Client: A helix on my target carries a glutamine that several binder residues gather around. The target is the copper chaperone CopZ from Bacteroidota, and the binder is a nanobody.

Target: MTTVEIFKTNVCEPRTGQRLIKKLLRHYPEARINFDLEDCDRVLRVEGRLLSSEQIAATLQNEGFECEVLN

Starting nanobody: QVQLQESGGGLVQAGGSLRLSCAASEHTSNLYGVGWFRQAPGKEREFVAAIDLRDGSTYYADSVKGRFTISRDNAKRTQYLQMSSLKPEDTAVYYCAASLFRQGLSNEEYYAYWGQGTQVTVSS

A model of the two together, with the target as the first chain:
Amino acid sequence: MTTVEIFKTNVCEPRTGQRLIKKLLRHYPEARINFDLEDCDRVLRVEGRLLSSEQIAATLQNEGFECEVLN
Amino acid sequence: QVQLQESGGGLVQAGGSLRLSCAASEHTSNLYGVGWFRQAPGKEREFVAAIDLRDGSTYYADSVKGRFTISRDNAKRTQYLQMSSLKPEDTAVYYCAASLFRQGLSNEEYYAYWGQGTQVTVSS
Repeated sequence: MTTVEIFKTNVCEPRTGQRLIKKLLRHYPEARINFDLEDCDRVLRVEGRLLSSEQIAATLQNEGFECEVLN
Repeated sequence: QVQLQESGGGLVQAGGSLRLSCAASEHTSNLYGVGWFRQAPGKEREFVAAIDLRDGSTYYADSVKGRFTISRDNAKRTQYLQMSSLKPEDTAVYYCAASLFRQGLSNEEYYAYWGQGTQVTVSS
């Protein structure tokens, strides 16, 4: 079952966003992942199977960025 | 890992035409845009053209509008830059690139994957 996880982040720069997307793709190689860097919440959208919102958030948090599930 | 390979560059007389091709080594659902950039000797790399892979919208630098056309062949994971009415100032190394973002397609900072480049030389 494919789900969509939406996160509020503080990722501001395209190169940072690219690096983080590539890192998440190592964990979820079939996922569809994108940042909206012009959004006020700097939204990260992850669509895929067997997603862990906690693991996704930790991936960004371990790099020093904020990442929280967005309702 | 996505790798991009340009082809179709070469030497052409002013007023001539060339078609550049950019092939991706593998499929990925995270590519939202593809584009072309060019760099002449001693100059900064500049935007040429881009296409949004979701809706097919195209974007062109003012210096190439009306002369260059970007297109894609989804079945072959290949995109093309048709260059017409070429001028000596179009002489540059042309790079294809692919973006992980749905925005910023004219800004090279938004491109994650880059080809090695192909030389285009326009003689007068």

Consultant: That is the target's Gln18, numbering each chain sequentially rather than by an antibody scheme. The binder's CDR3 loop covers that helix and reaches the target's Asp36 to Glu38, while CDR1 meets the strand around Arg32. All structures and binding effects here are predictions, not experimental findings.

Client: Is Gln103→Phe predicted to strengthen binding?

Consultant: No, binding appears far weaker. The binder's Gln103 hydrogen-bonds to the target's Asp36 and the backbone of Leu37 and Glu38. Phenylalanine's side chain cannot do that, which may be why no reliable pose emerges.

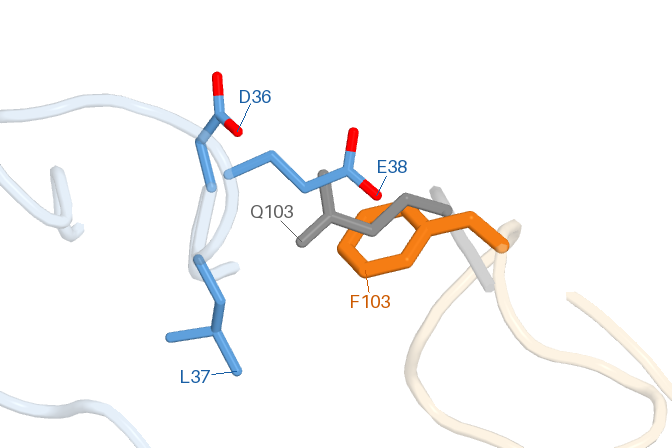
Gln103→Phe beside target Asp36, Leu37 and Glu38, with the old side chain gray, the new one orange and target residues blue. In every panel, a dashed line is a polar contact in that particular model; the text goes by what most predictions agree on, which may be fewer bonds.

Client: How does Arg102→Asn with Ala112→Asp compare with the current lead?

Consultant: Its predicted affinity falls far short, with no dependable pose. The pair removes a like charge near the target's Arg45 but puts an acid where alanine rests against Gln18. Their effects can't be separated.

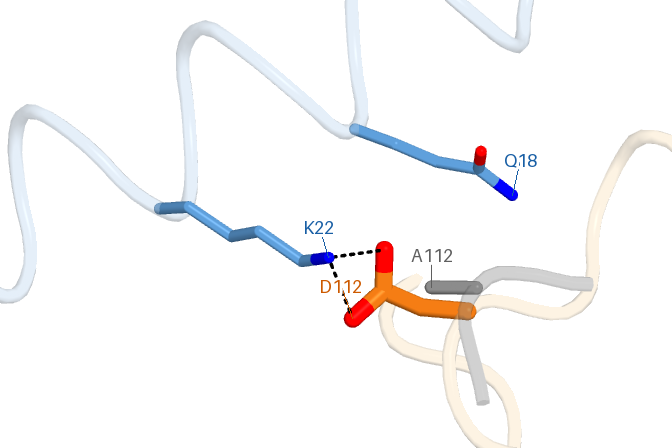
Ala112→Asp with target Gln18 and Lys22.

Client: Could Ser29→Arg cost the binder some grip?

Consultant: No, the modelled grip stays about the same. In CDR1, arginine trades serine's backbone hydrogen bond to the target's Arg32 for one to the backbone of Glu30. It still lies against Arg32, where like charges may offset any gain.

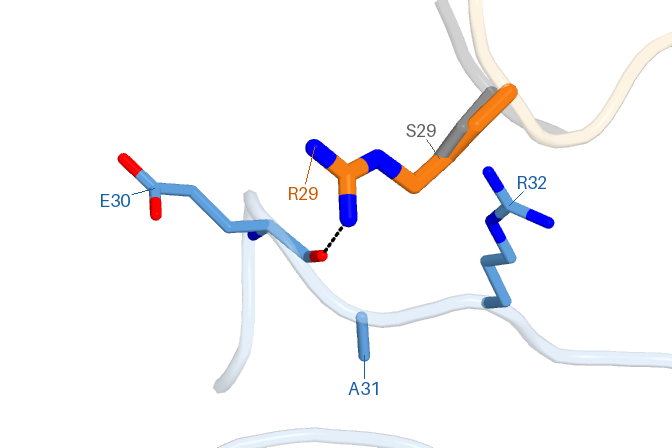
Ser29→Arg with target Glu30, Ala31 and Arg32.

Client: Is Leu100→Trp with Phe101→Leu expected to bind more strongly?

Consultant: No, it appears to bind far more weakly, and its placement is uncertain. Leu100 sits against the target's Gln18, Ile21 and Lys22, and Phe101 covers Pro14, Gly17, Gln18 and Leu37. Enlarging one and shrinking the other plausibly spoils the fit.

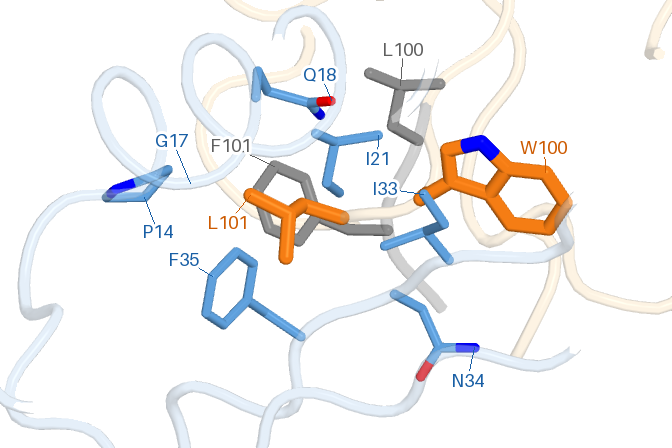
Leu100→Trp and Phe101→Leu near target Pro14, Gln18 and Ile21.

Client: Where does Ser29→Asp with Gln103→Val stand against the current lead?

Consultant: Far below it in predicted affinity, without a trustworthy pose. Aspartate might suit the target's Arg32, but valine gives up glutamine's side-chain hydrogen bonding. This step cannot assign the blame.

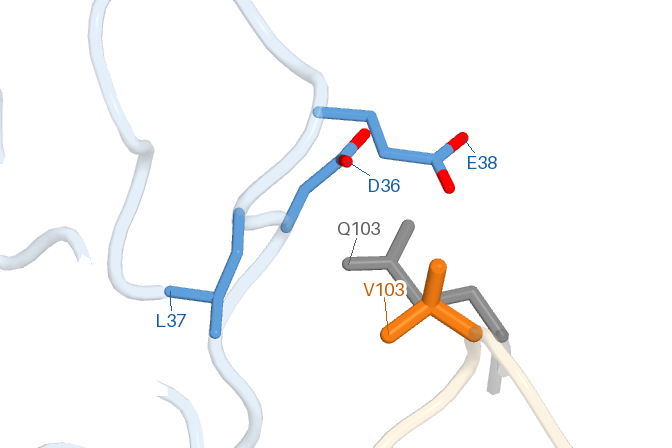
Gln103→Val, laid onto the earlier design's pose, with target Asp36, Leu37 and Glu38.

Client: Could Tyr32→Thr loosen the hold?

Consultant: Yes, the computed hold loosens sharply, and the pose is unresolved. This CDR1 tyrosine leans on the target's Asn34, and threonine is probably too short to replace it.

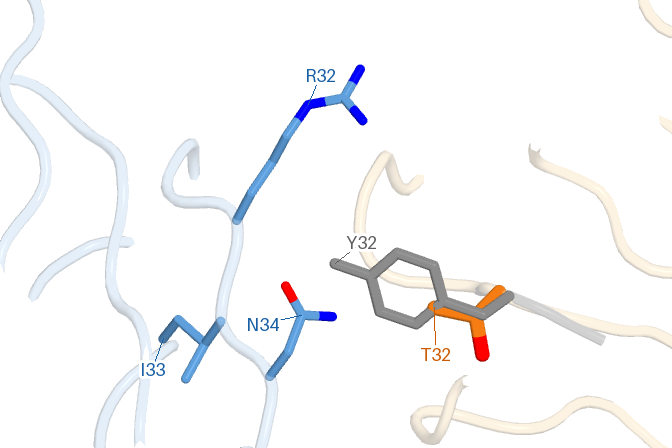
Tyr32→Thr with target Arg32, Ile33 and Asn34.

Client: Is Ala112→Ile predicted to tighten binding?

Consultant: No, binding appears far weaker, with no convincing pose. Alanine already touches the target's Gln18, so there may be no room for a branched side chain.

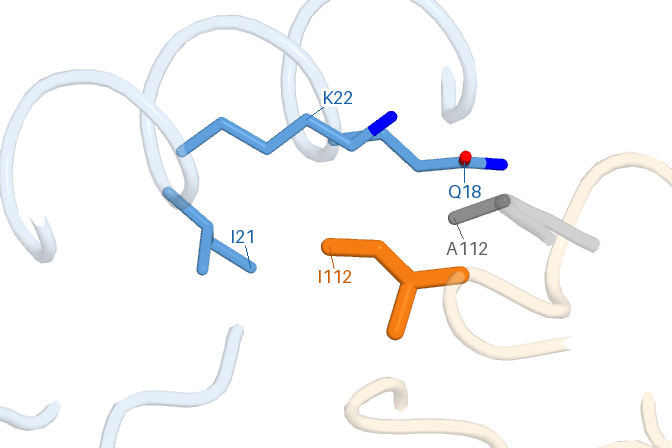
Ala112→Ile with target Gln18, Ile21 and Lys22.

Client: How does Tyr32→Arg with Tyr111→Asn compare?

Consultant: It falls far short in modelled affinity and finds no clear pose. One mutation replaces the ring on the target's Asn34 with a positive charge near the target's Arg32. The other removes a ring that only grazes Gln18. Either could matter.

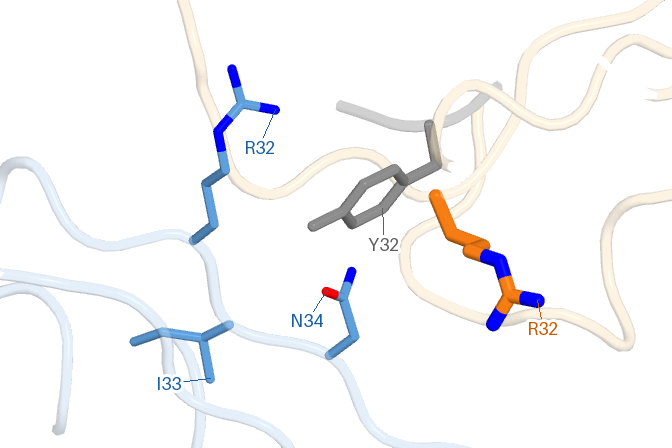
Tyr32→Arg with target Arg32, Ile33 and Asn34.

Client: Could Arg102→Trp weaken the grip?

Consultant: No, the predicted grip tightens greatly, making this the current lead. Arginine sits near the target's Arg45, whereas tryptophan lies on Asn34 and Asp36, so repulsion likely gives way to broad packing. The binder's Tyr32 also gains a hydrogen bond to Asn34, although Ser29, Leu100 and Gln103 each give up a contact.

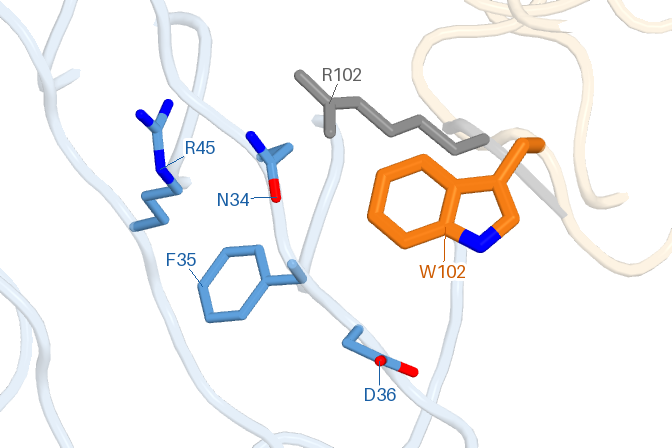
Arg102→Trp with target Asn34, Phe35, Asp36 and Arg45.

Client: With Trp102 kept, is Tyr111→Phe expected to bind more strongly?

Consultant: No, it appears to bind more weakly. Both rings only brush the target's Gln18, so the effect seems indirect. CDR1 contacts rearrange, Tyr32 loses its hydrogen bond to Asn34, and Trp102 comes off Asp36.

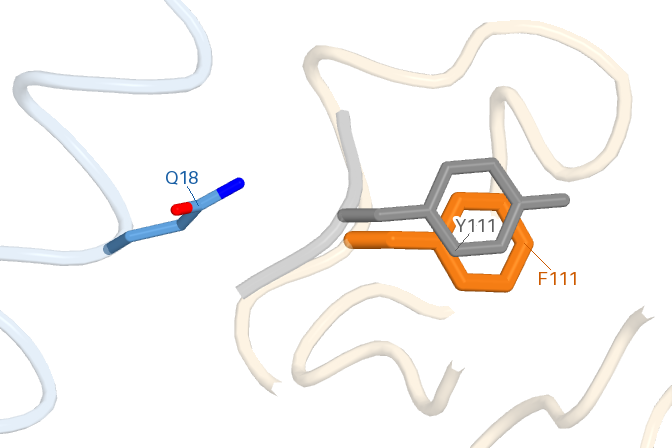
Tyr111→Phe with target Gln18.

Client: How does Glu109→Asp with Tyr111→Phe measure up?

Consultant: Its predicted affinity is far below the current lead's. Aspartate keeps the backbone hydrogen bond to the target's Gln18, and the losses match those of Phe111 alone. The shorter acid seems to add a cost that the contacts don't explain.

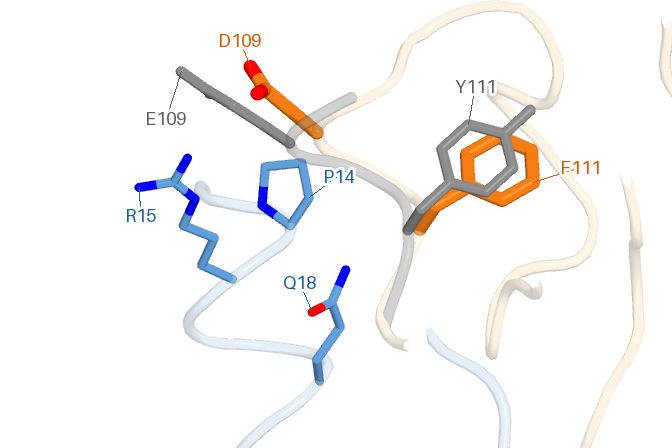
Glu109→Asp and Tyr111→Phe with target Pro14, Arg15 and Gln18.

Client: Could Tyr111→Gln cost some grip?

Consultant: Yes, the modelled grip loosens greatly. Glutamine also scarcely meets the target's Gln18, and Trp102 again leaves Asp36. I infer that tyrosine, ring and hydroxyl together, supports the shape of CDR3.

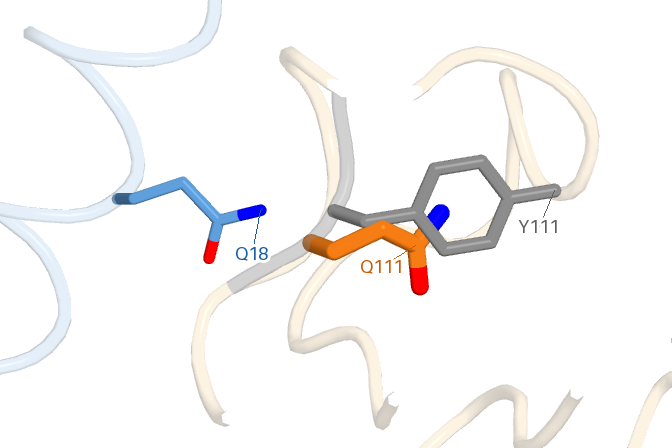
Tyr111→Gln with target Gln18.

Client: Is Phe101→Tyr with Gln103→Tyr predicted to bind more strongly?

Consultant: Yes, it appears stronger, and both mutations join Trp102 in the current lead. Tyr101 keeps most of phenylalanine's packing and adds hydrogen bonds to the backbone of the target's Pro14 and Gln18. Tyr103 loses glutamine's bond to Asp36, but bonds to the backbone of Phe35 and Leu37 and spreads over Asp36 to Glu38. Combining a ring with a hydroxyl may suit both sites, though neither mutation can be credited alone.

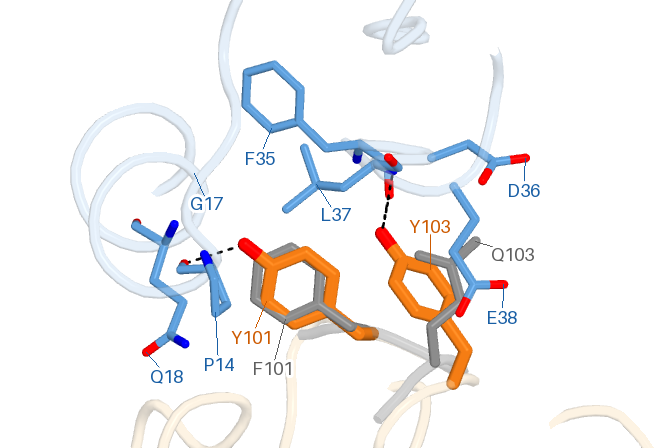
Phe101→Tyr and Gln103→Tyr with target Pro14, Gln18 and Phe35 to Glu38.

Client: How does Ser29→Arg compare on this background?

Consultant: It closely matches the current lead in predicted affinity, so serine stays. Arginine keeps the backbone bond to the target's Arg32, lies against that residue and bonds to the backbone of Glu30, without evident benefit.

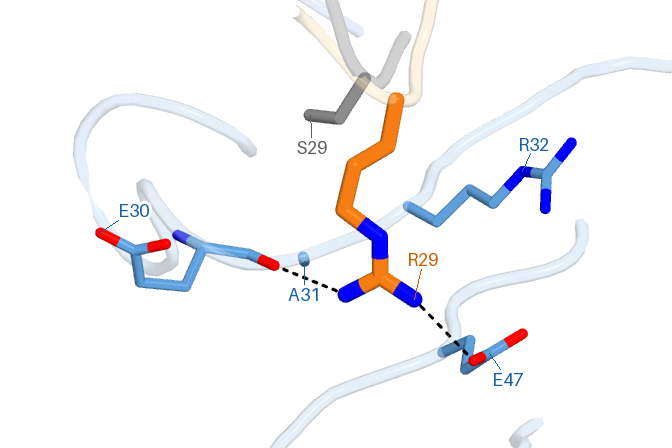
Ser29→Arg with target Glu30, Ala31, Arg32 and Glu47.

Client: Could Tyr110→Trp loosen the hold?

Consultant: Yes, the computed hold is far looser. Tryptophan keeps tyrosine's contact with the target's Pro14 and reaches Leu37, but Tyr103 loses its packing on Leu37 and Trp102 leaves Asp36. The larger ring may crowd its own loop.

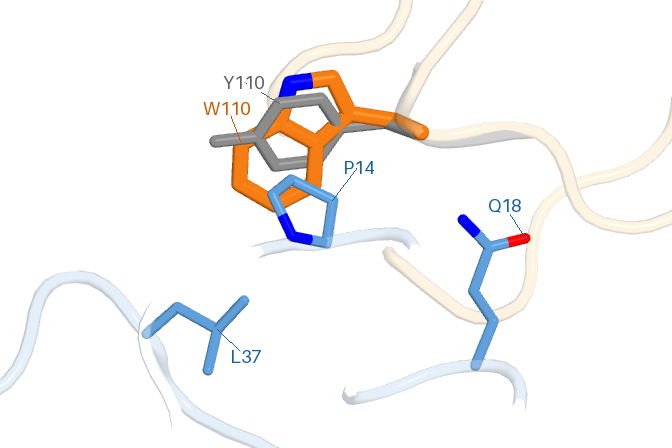
Tyr110→Trp with target Pro14, Gln18 and Leu37.

Client: Is Tyr101→Lys with Tyr103→His expected to improve binding?

Consultant: No, binding appears far weaker, and no credible pose remains. Lysine lacks a ring to cover the target's Pro14 and Leu37, and histidine may not reach tyrosine's backbone partners. Either could be responsible.

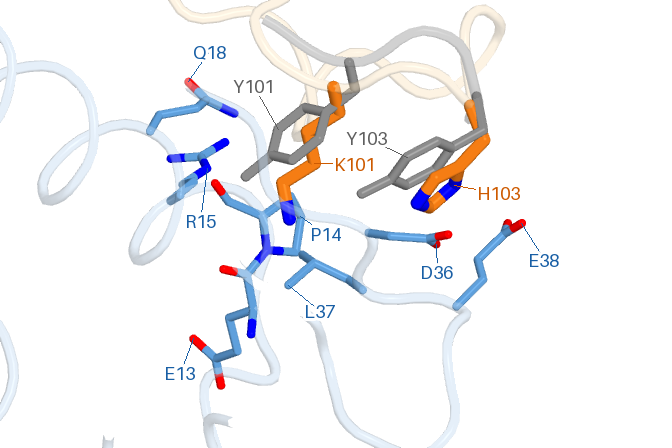
Tyr101→Lys and Tyr103→His, laid onto the earlier design's pose, near target Pro14, Gln18 and Leu37.

Client: How does Ser57→Thr with Tyr103→Val compare?

Consultant: It falls far short in predicted affinity. Neither residue at CDR2 position 57 makes lasting contact with the target. Valine touches only Glu38 and loses both of tyrosine's hydrogen bonds, making it the likelier cause.

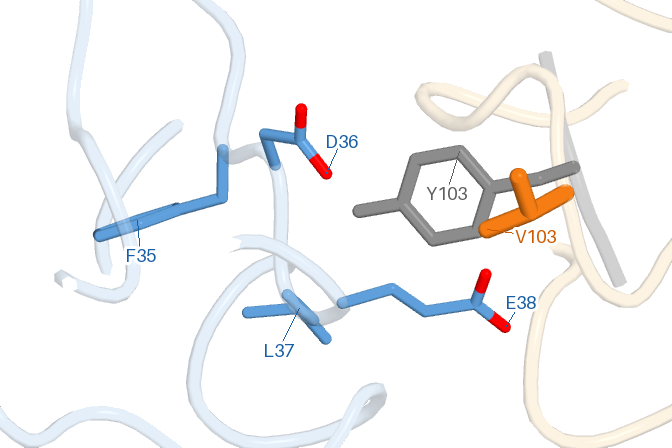
Tyr103→Val with target Phe35, Asp36, Leu37 and Glu38.

Client: Which design comes out best overall?

Consultant: The one carrying Phe101→Tyr, Arg102→Trp and Gln103→Tyr. It is predicted to bind far better than the start, with a confidently modelled interface.

Its sequence: QVQLQESGGGLVQAGGSLRLSCAASEHTSNLYGVGWFRQAPGKEREFVAAIDLRDGSTYYADSVKGRFTISRDNAKRTQYLQMSSLKPEDTAVYYCAASLYWYGLSNEEYYAYWGQGTQVTVSS

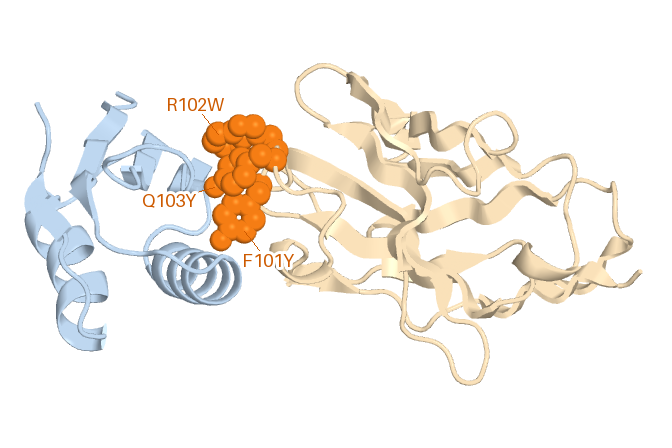
The final complex, with the target pale blue, the binder pale orange and side chains that differ from the start as orange spheres.

Client: So what does this target want from a binder?

Consultant: The predictions favor three aromatics in CDR3. Tryptophan at 102 covers the target's Asn34 and Asp36, while tyrosines at 101 and 103 combine packing with hydrogen bonds to the target's backbone, around Pro14 and Gln18 and around Phe35 and Leu37.

The binder's Leu100, Glu109, Tyr110 and a small Ala112 fit the helix around Gln18, with Tyr113 on Lys22. Tyr111 is favored despite hardly touching the target. In CDR1, Tyr32 rests on the target's Asn34, Asn30 bonds to the backbone of Ala31 and Ile33, and position 29 accepts serine or arginine.

The predictions argue against a positive charge at 102, extra bulk at 110 or 112, a short side chain at binder position 32, and a side chain at 103 that cannot hydrogen-bond.